A nanobody against 3-hydroxyacyl-ACP dehydratase

How does a protein grip a surface whose chemistry changes every few residues? At this site on 3-hydroxyacyl-ACP dehydratase from Desulfuromonadales, a helix mixes long, positively charged side chains with small ones, while nearby loops offer acids, polar groups and patches of hydrocarbon. Our binder, a nanobody, has to suit them all at once. Every complex we will discuss is a computer model, and every binding outcome is a prediction drawn from such models.

Here is the target: MNRMRKAIIASAVGPVELAEGSGKQSFSFDETFLGFAGHFPGYPILPGVLQNLLAQVVSEQVISDPVEFRAIQRAKFSRQLRPGDQIEVEVICRDKEGALYCATKMRVGSEEASSFTLILEKKATT

And here is the starting nanobody: EVQLVESGGGVVQPGGSLRLSCAASGSISIIQTMAWYRQAPGKQRELVALIYRNGVAFSADSVKGRFTISRVNAKDTVYLQMNSLRPEDTALYYCYMYVLRPGTSDKYWGQGTLVTVSS

Co-folded model of the target and the binder:
């Protein structure tokens, strides 16, 4: 498990709240989080690629199988995510013809910060 | 209210070692991140090392291989083992903790402990 994934997992506020095909988990990062490095000096913002990784971490808990990232669809980023924000990540995953479509919304309080759909595939068991 | 109490600072010769410790008192909350910062006279405060609740740690390049951060979650305590100390490590060292609570998060700073490296 790479250092970035480990740091993200360690930043969960609590365990994932699971329902059939869906999950919700909150995260919070302070200024020490390496995912802010260089993005941007003096004004740290969580990069979109790490928002995707957050969603994948939550989705893996919903799916219960190892998965591989394939693509992202319909990404909207309407509010910057900053150190100290408590970020609620909600995913709704559907299996469709061998691909897993995980619709994601990220919120801070009542405000939506981003939405997108992850396309994931289950890894072959060895 | 959470208070951070540092100890272990002092005067040491170049090449020497010191071990800093910092314990949180009054806290029952989850401490996500523990870290050490330092500030030398006339300079900005800088991160030295950090450690997450799950044990993942990172260090500044300037101290890599010489300083080791560790934590004991049951004691709400963080340590910094400083080896091969150099005059440029002279600074006021601050303990930092990032605490998670439902719906909120808080940052706590210690008062600092002075480390002086001189011949």
């Amino acid at each position: 498990m790479n250092r970035m994934r480990k740091a993200i997992i360690a930043s969960a506020v609590g365990p994932v709240e699971l329902a059939e095909g869906s999950g919700k988990q909150s995260f919070s990062f302070d200024e020490t989080f390496l995912g802010f490095a260089g993005h941007f000096p003096g004004y740290p913002i969580l990069p979109g690629v790490l928002q995707n990784l957050l969603a994948q971490v939550v989705s893996e808990q919903v799916i219960s199988d190892p998965v591989e990232f394939r693509a992202i669809q319909r990404a909207k980023f309407s509010r910057q995510l900053r150190p100290g924000d408590q970020i609620e990540v909600e995913v709704i995953c559907r299996d469709k013809e061998g691909a897993l479509y995980c619709a994601t919304k990220m919120r801070v309080g009542s405000e939506e910060a981003s939405s997108f759909t992850l396309i994931l595939e289950k890894k072959a068991t060895t | 209210e959470v208070q951070l109490v540092e100890s272990g600072g002092g005067v040491v010769q170049p090449g020497g070692s010191l071990r800093l410790s910092c314990a949180a008192s009054g806290s029952i909350s989850i401490i996500q991140t523990m870290a050490w910062y330092r500030q030398a006279p006339g300079k900005q405060r800088e991160l030295v090392a950090l450690i997450y609740r799950n044990g993942v740690a990172f260090s500044a390049d300037s101290v890599k291989g010489r300083f080791t951060i560790s934590r004991v979650n049951a004691k709400d305590t963080v340590y910094l083992q400083m080896n091969s100390l150099r005059p440029e490590d002279t600074a006021l060292y601050y303990c930092y903790m990032y605490v998670l609570r439902p719906g909120t998060s808080d940052k706590y700073w210690g008062q600092g402990t002075l480390v002086t490296v001189s011949s």

Numbering is sequential along each chain, with no antibody scheme applied. At the outset, the binder's CDR1 and CDR2 loops lie against the target helix running from Arg3 to Ser11, and CDR2 also reaches target Leu34. CDR3 meets the target's Ser28 to Glu31 stretch, along with Val13 and Gln86. Each candidate is made from the best design so far, the parent, and compared with it. Substitutions always refer to the binder.

We begin in CDR3, with Pro102 to Ser and Lys107 to Tyr. The modelled interaction gets much weaker, and no reliable pose emerges. Pro102 has no lasting contact, but Lys107 forms a salt bridge with target Glu31, which a neutral tyrosine cannot preserve. That is a plausible cause, though the pairing leaves it unproven.

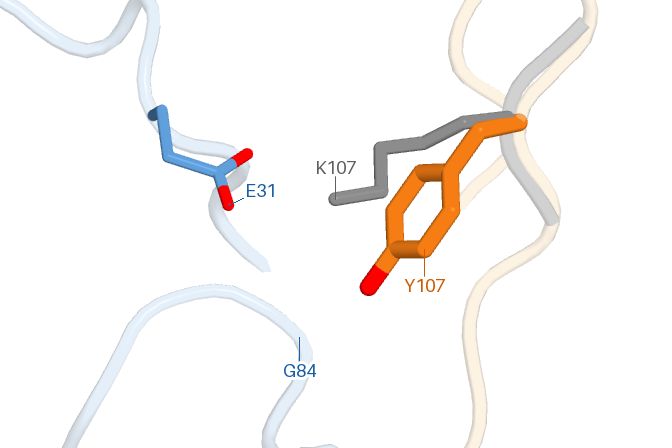
Lys107 to Tyr near target Glu31 and Gly84, laid onto the parent's pose, with the old side chain gray, the new one orange and target residues blue. Here and below, any dashes link polar atoms that lie close in one sampled model; the text follows the consensus of the predictions, so the two can differ.

Changing Tyr98 to Asn, also in CDR3, is predicted to be severely deleterious. The tyrosine hydrogen-bonds to target Ser28 and lies against Ser28, Phe29 and Asp30; with asparagine, the binder's placement becomes uncertain. A short amide probably supplies neither the reach nor the broad face of the ring.

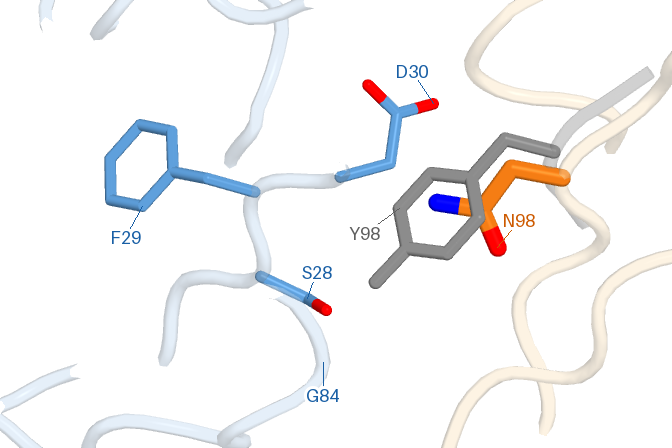
Tyr98 to Asn beside target Ser28, Phe29, Asp30 and Gly84.

Next come Pro102 to Glu and Thr104 to Ser, a candidate predicted to bind more tightly. Position 102 holds no steady contact before or after, and the backbone hydrogen bond from position 104 to target Gln86 fades to a glancing touch. These contacts do not explain the gain. Both substitutions carry forward in the new parent.

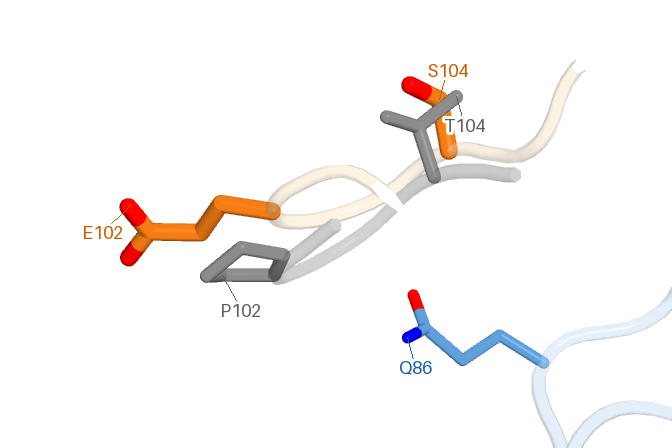
Thr104 to Ser and Pro102 to Glu, with target Gln86.

Now we combine Gln32 to Thr in CDR1 with Arg53 to Phe and Phe58 to Leu in CDR2. This scores far below the parent and yields no trustworthy pose. In the parent, Gln32 and Arg53 hydrogen-bond to the target backbone at Ala10 and Ala12, respectively, while Phe58 rests on target Arg3, Ala7 and Leu34. Shortening the glutamine, removing the arginine's donors or shrinking the aromatic could each hurt.

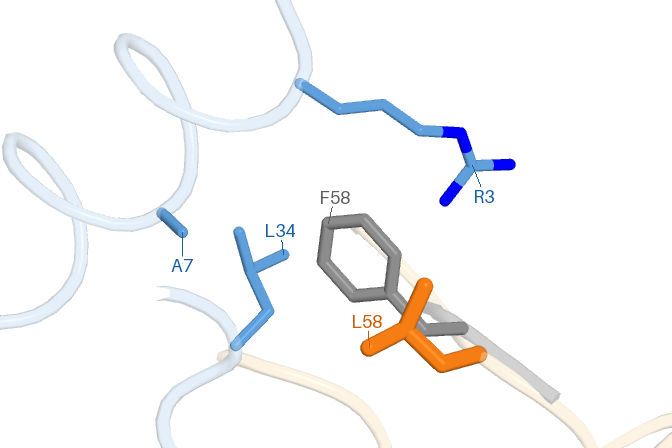
Phe58 to Leu beside target Arg3, Ala7 and Leu34.

Within CDR2, Val56 to Lys with Phe58 to Tyr is predicted to impair binding greatly. The model cannot settle on a pose. Val56 normally leans on target Lys6, so lysine would bring like charges together, and tyrosine would add a hydroxyl where Phe58 meets target Arg3, Ala7 and Leu34. Either may be responsible.

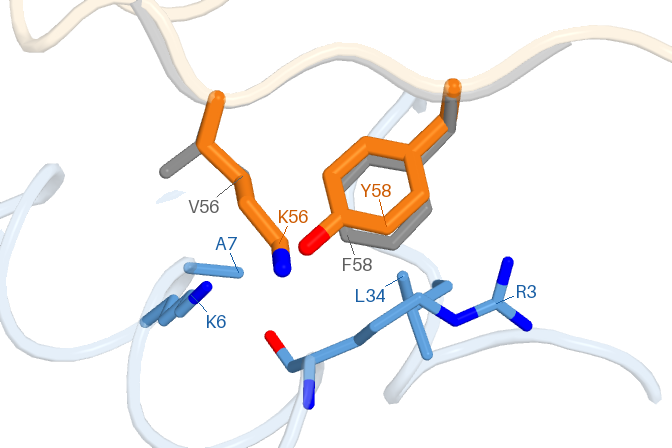
Phe58 to Tyr and Val56 to Lys, laid onto the parent's pose, with target Arg3, Lys6, Ala7 and Leu34.

With Ile30 to Trp, Val56 to Ser and Gly103 to Gln, one in each CDR, the modelled interaction gets weaker. Serine only grazes target Lys6 and Ala10, whereas valine packs against Lys6, presumably on its hydrocarbon stem. Positions 30 and 103 lose their faint contacts with target Val13 and Gln86, and binder Arg53 loses its bond to target Ala12. The losses are too scattered to blame on one substitution.

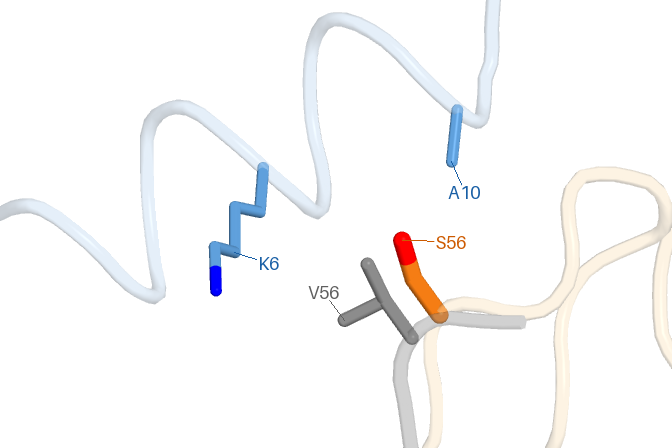
Val56 to Ser beside target Lys6 and Ala10.

The candidate carrying Arg53 to His and Tyr98 to Glu is predicted to bind far more weakly, and its pose is unresolved. Histidine may be too short for arginine's bond to the target's Ala12 backbone. Glutamate, meanwhile, would replace the ring lying on target Asp30 with another negative charge.

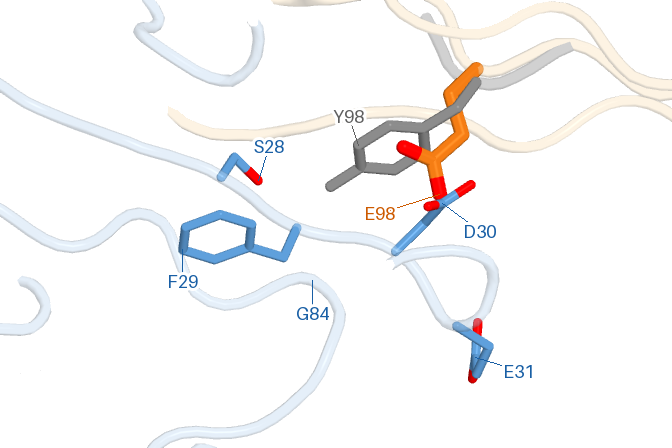
Tyr98 to Glu, laid onto the parent's pose, with target Ser28, Phe29, Asp30, Glu31 and Gly84.

What about Tyr98 to Trp alone? It scores below the parent. The indole covers target Ser28, Phe29 and Asp30, but the hydrogen bond to Ser28 disappears. Binder Gln32 also stops packing against target Ser11, and binder Arg53 releases target Ala12. Aromatic surface alone appears insufficient here.

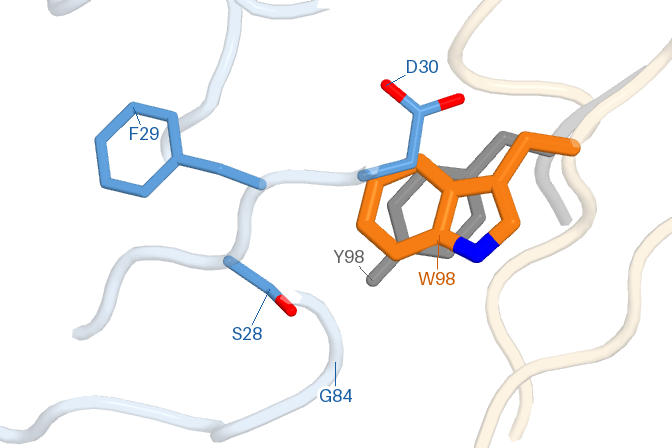
Tyr98 to Trp beside target Ser28, Phe29, Asp30 and Gly84.

Phe58 to Met is predicted to be deleterious. Where phenylalanine spans target Arg3, Ala7 and Leu34, the slimmer methionine keeps only Leu34. Binder Tyr37 loses its packing against target Thr32, and the bond from binder Arg53 to target Ala12 goes too. In this parent, the ring's breadth seems useful.

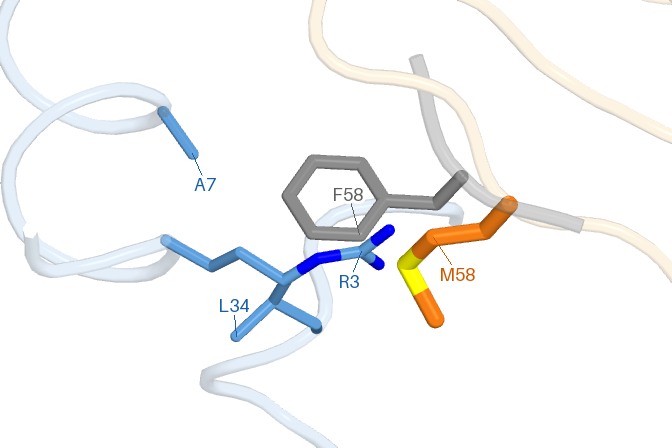
Phe58 to Met beside target Arg3, Ala7 and Leu34.

Pair Gln32 to Lys with Phe58 to Met, and the modelled interaction gets much weaker, with no dependable pose. Gln32 bonds to the target's Ala10 backbone and sits against Ser11. Since methionine alone costs less, the extra damage points to lysine, whose charge may be ill suited to the place of that neutral amide.

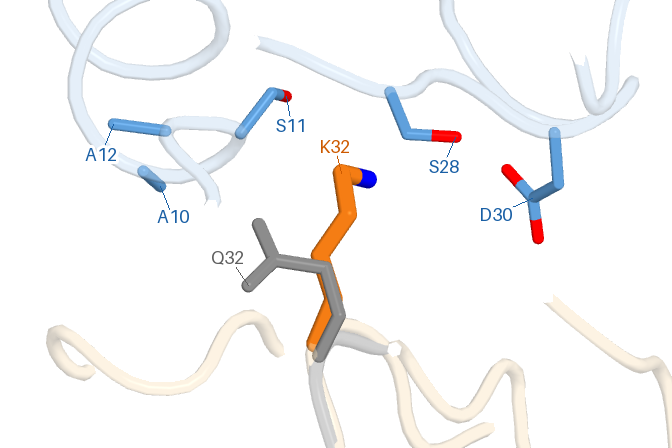
Gln32 to Lys near target Ala10, Ser11, Ala12, Ser28 and Asp30.

Our next combination is Thr33 to Ser in CDR1, Phe58 to Met and Gly103 to Pro. It is predicted to improve binding. Position 33 still just brushes target Asp30 and Thr32, position 103 still brushes target Gln86, and methionine again holds only target Leu34. The gains lie in CDR3, where Leu100 now meets target Ser11, Glu102 meets target Val13, and the Ser105 backbone bonds to target Gln86. Against that, binder Tyr37, Tyr52 and Arg53 give up contacts with target Thr32, Ala10 and Ala12, respectively.

Proline may favor a useful loop shape, but nothing isolates its effect. All three substitutions enter the parent, including a methionine predicted to be harmful by itself.

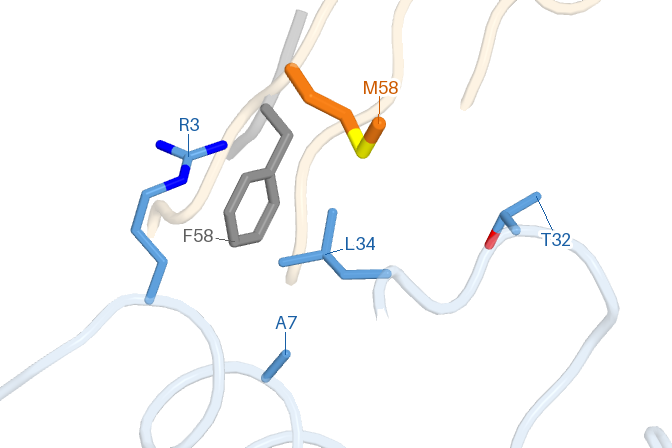
Phe58 to Met with target Arg3, Ala7, Thr32 and Leu34.

From this parent, Tyr98 to Thr with Ser105 to Tyr scores far lower. No convincing pose remains. Threonine has a hydroxyl but probably lacks the length to reach target Ser28 as tyrosine does, and a bulky ring at 105 could disrupt serine's hydrogen bonds with target Gln86.

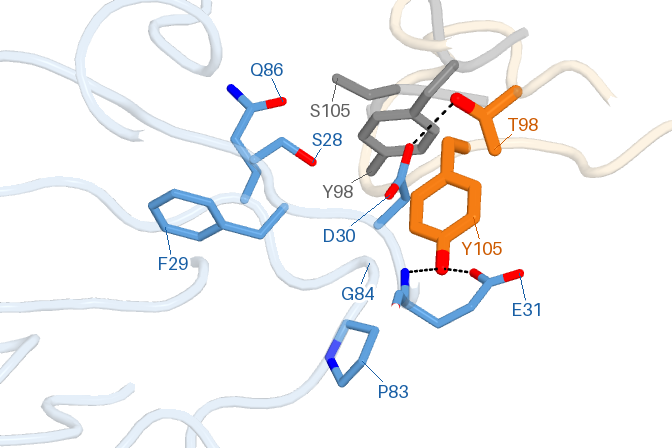
Ser105 to Tyr and Tyr98 to Thr, with target Ser28, Phe29, Asp30, Glu31, Pro83, Gly84 and Gln86.

We return to Tyr98 to Trp in the current parent, where it is predicted to impair binding severely. Tyrosine's bond to target Ser28 and its packing from Ser28 to Asp30 give way to an uncertain pose. The penalty is larger than before, perhaps because the altered CDR3 accommodates the indole less readily.

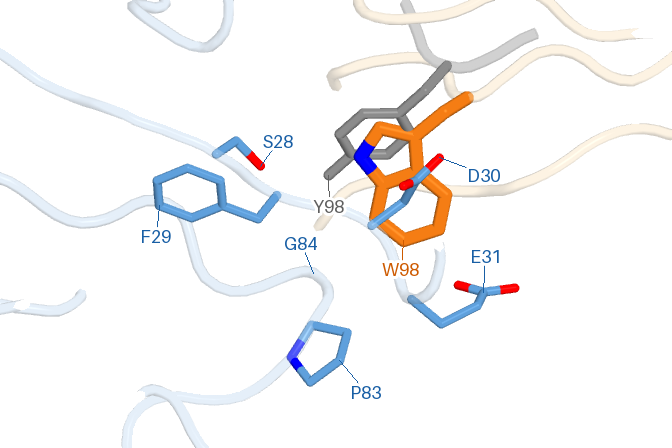
Tyr98 to Trp with target Ser28, Phe29, Asp30, Glu31, Pro83 and Gly84.

Taken together, Ile30 to Arg, Ala57 to Trp and Tyr98 to Trp are predicted to be strongly deleterious. The binder again has no clear placement. In the parent, Ile30 skims target Val13 and the Ala57 backbone bonds to target Arg3. Tryptophan at 98 does comparable damage alone, so we learn little about its companions.

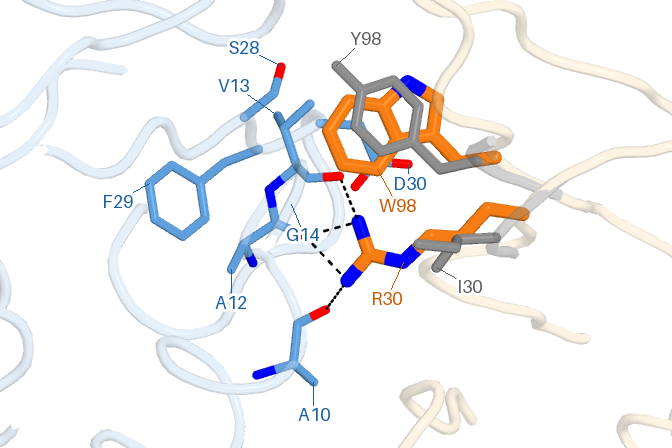
Tyr98 to Trp and Ile30 to Arg, with target Ala10, Ala12, Val13, Gly14, Ser28, Phe29 and Asp30.

With Val56 to Tyr, Met58 to Trp and Arg101 to Leu, the binder is predicted to bind much more weakly. Its pose shifts. Tyrosine extends from target Lys6 to Ala7, tryptophan trades target Leu34 for Arg3, and position 101 loses its backbone bond to target Gln86. Binder Tyr96 picks up target Thr32, but Gln32, Asn54 and Ala57 lose hydrogen bonds to the target helix. The larger rings may be displacing CDR2.

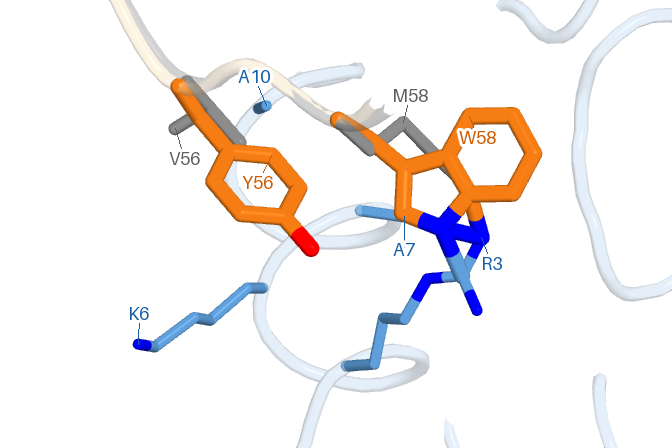
Val56 to Tyr and Met58 to Trp, with the parent laid onto the new pose, near target Arg3, Lys6, Ala7 and Ala10.

Ile30 to Arg on its own scores below the parent. Isoleucine hardly reaches target Val13, whereas arginine bonds to the backbone of both Ala12 and Val13. Binder Tyr37, Tyr52 and Arg53 gain contacts as well. Yet binder Arg101 and Ser105 lose their hydrogen bonds to target Gln86, suggesting that a local gain is outweighed by loosening CDR3.

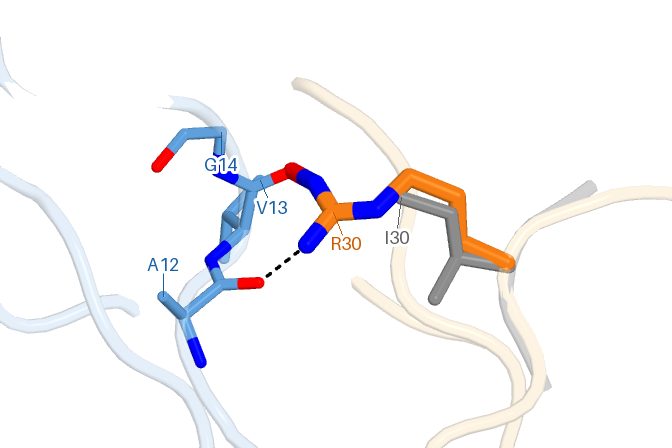
Ile30 to Arg beside target Ala12, Val13 and Gly14.

For Ala57 to Glu, Tyr98 to Ile and Pro103 to Phe, the modelled interaction gets far weaker and the pose is undetermined. The parent's contacts with target Arg3 through Ala57 and with target Gln86 through Pro103 are both put at risk. Isoleucine cannot make tyrosine's hydrogen bond to target Ser28, which makes it a likely contributor.

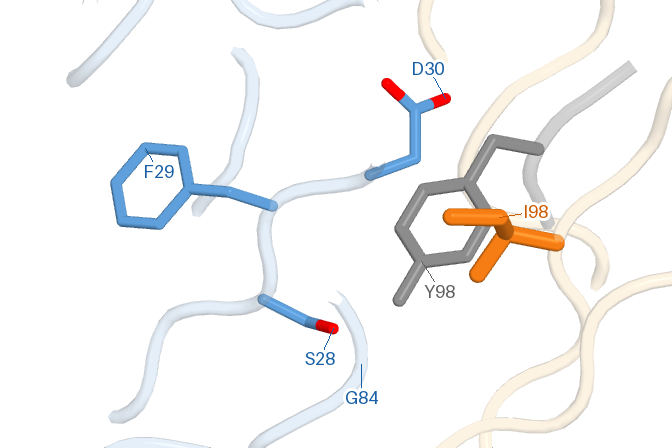
Tyr98 to Ile beside target Ser28, Phe29, Asp30 and Gly84.

Asn54 to Thr, in CDR2, is predicted to be beneficial. Threonine keeps asparagine's hydrogen bond to the target's Lys6 backbone and adds packing against Lys6, Ile9 and Ala10. A hydroxyl paired with a methyl seems well matched to this partly nonpolar helix face. Binder Tyr52 now packs on target Ala10 and bonds to the Leu34 backbone, and binder Arg53 bonds to the target's Ile9 backbone, although the binder's Ser105 backbone lets go of target Gln86. We keep this substitution.

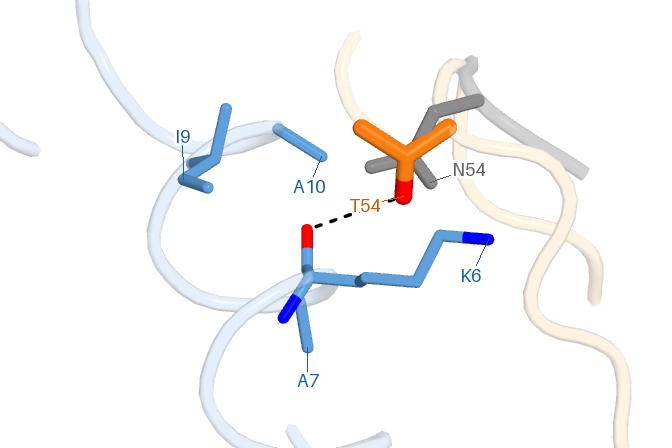
Asn54 to Thr beside target Lys6, Ala7, Ile9 and Ala10.

That candidate is the best overall, carrying Thr33 to Ser, Asn54 to Thr, Phe58 to Met, Pro102 to Glu, Gly103 to Pro and Thr104 to Ser. It scores far above the starting nanobody, and its interface is modelled with confidence.

Its sequence is: EVQLVESGGGVVQPGGSLRLSCAASGSISIIQSMAWYRQAPGKQRELVALIYRTGVAMSADSVKGRFTISRVNAKDTVYLQMNSLRPEDTALYYCYMYVLREPSSDKYWGQGTLVTVSS

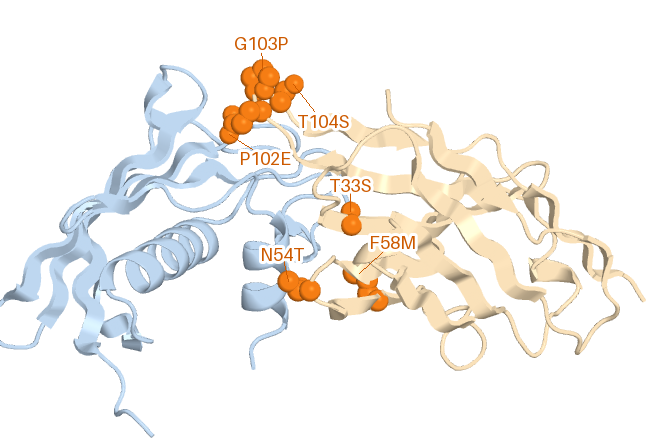
The final complex, with the target pale blue, the binder pale orange and side chains that differ from the start as orange spheres.

So what does this target want? Most clearly, the predictions favor tyrosine at binder position 98, offering a ring and a hydrogen bond to the target's Ser28 to Asp30 stretch. Every replacement tried there is part of a weaker predicted binder. Beside it, the best model keeps binder Tyr96 on target Asp30 and binder Lys107 paired with target Glu31.

Along the target helix, the predictions favor compact packing and hydrogen bonds to the backbone, with binder Thr54 the best-isolated example. Tyr52, Arg53, Val56 and the Ala57 backbone join it, Gln32 supplies a neutral amide at target Ser11, and position 58 puts a hydrophobic side chain on target Leu34, the preferred one depending on context. In CDR3, Leu100 covers target Ser11 and Val13, while Arg101 and Ser105 hold target Gln86.

Though the evidence often comes from combined substitutions, the predictions argue against like charges beside target Lys6 or Asp30, lysine at binder position 32, and larger rings at binder positions 56 and 58. They also disfavor winning a new contact at the cost of the hold on Gln86.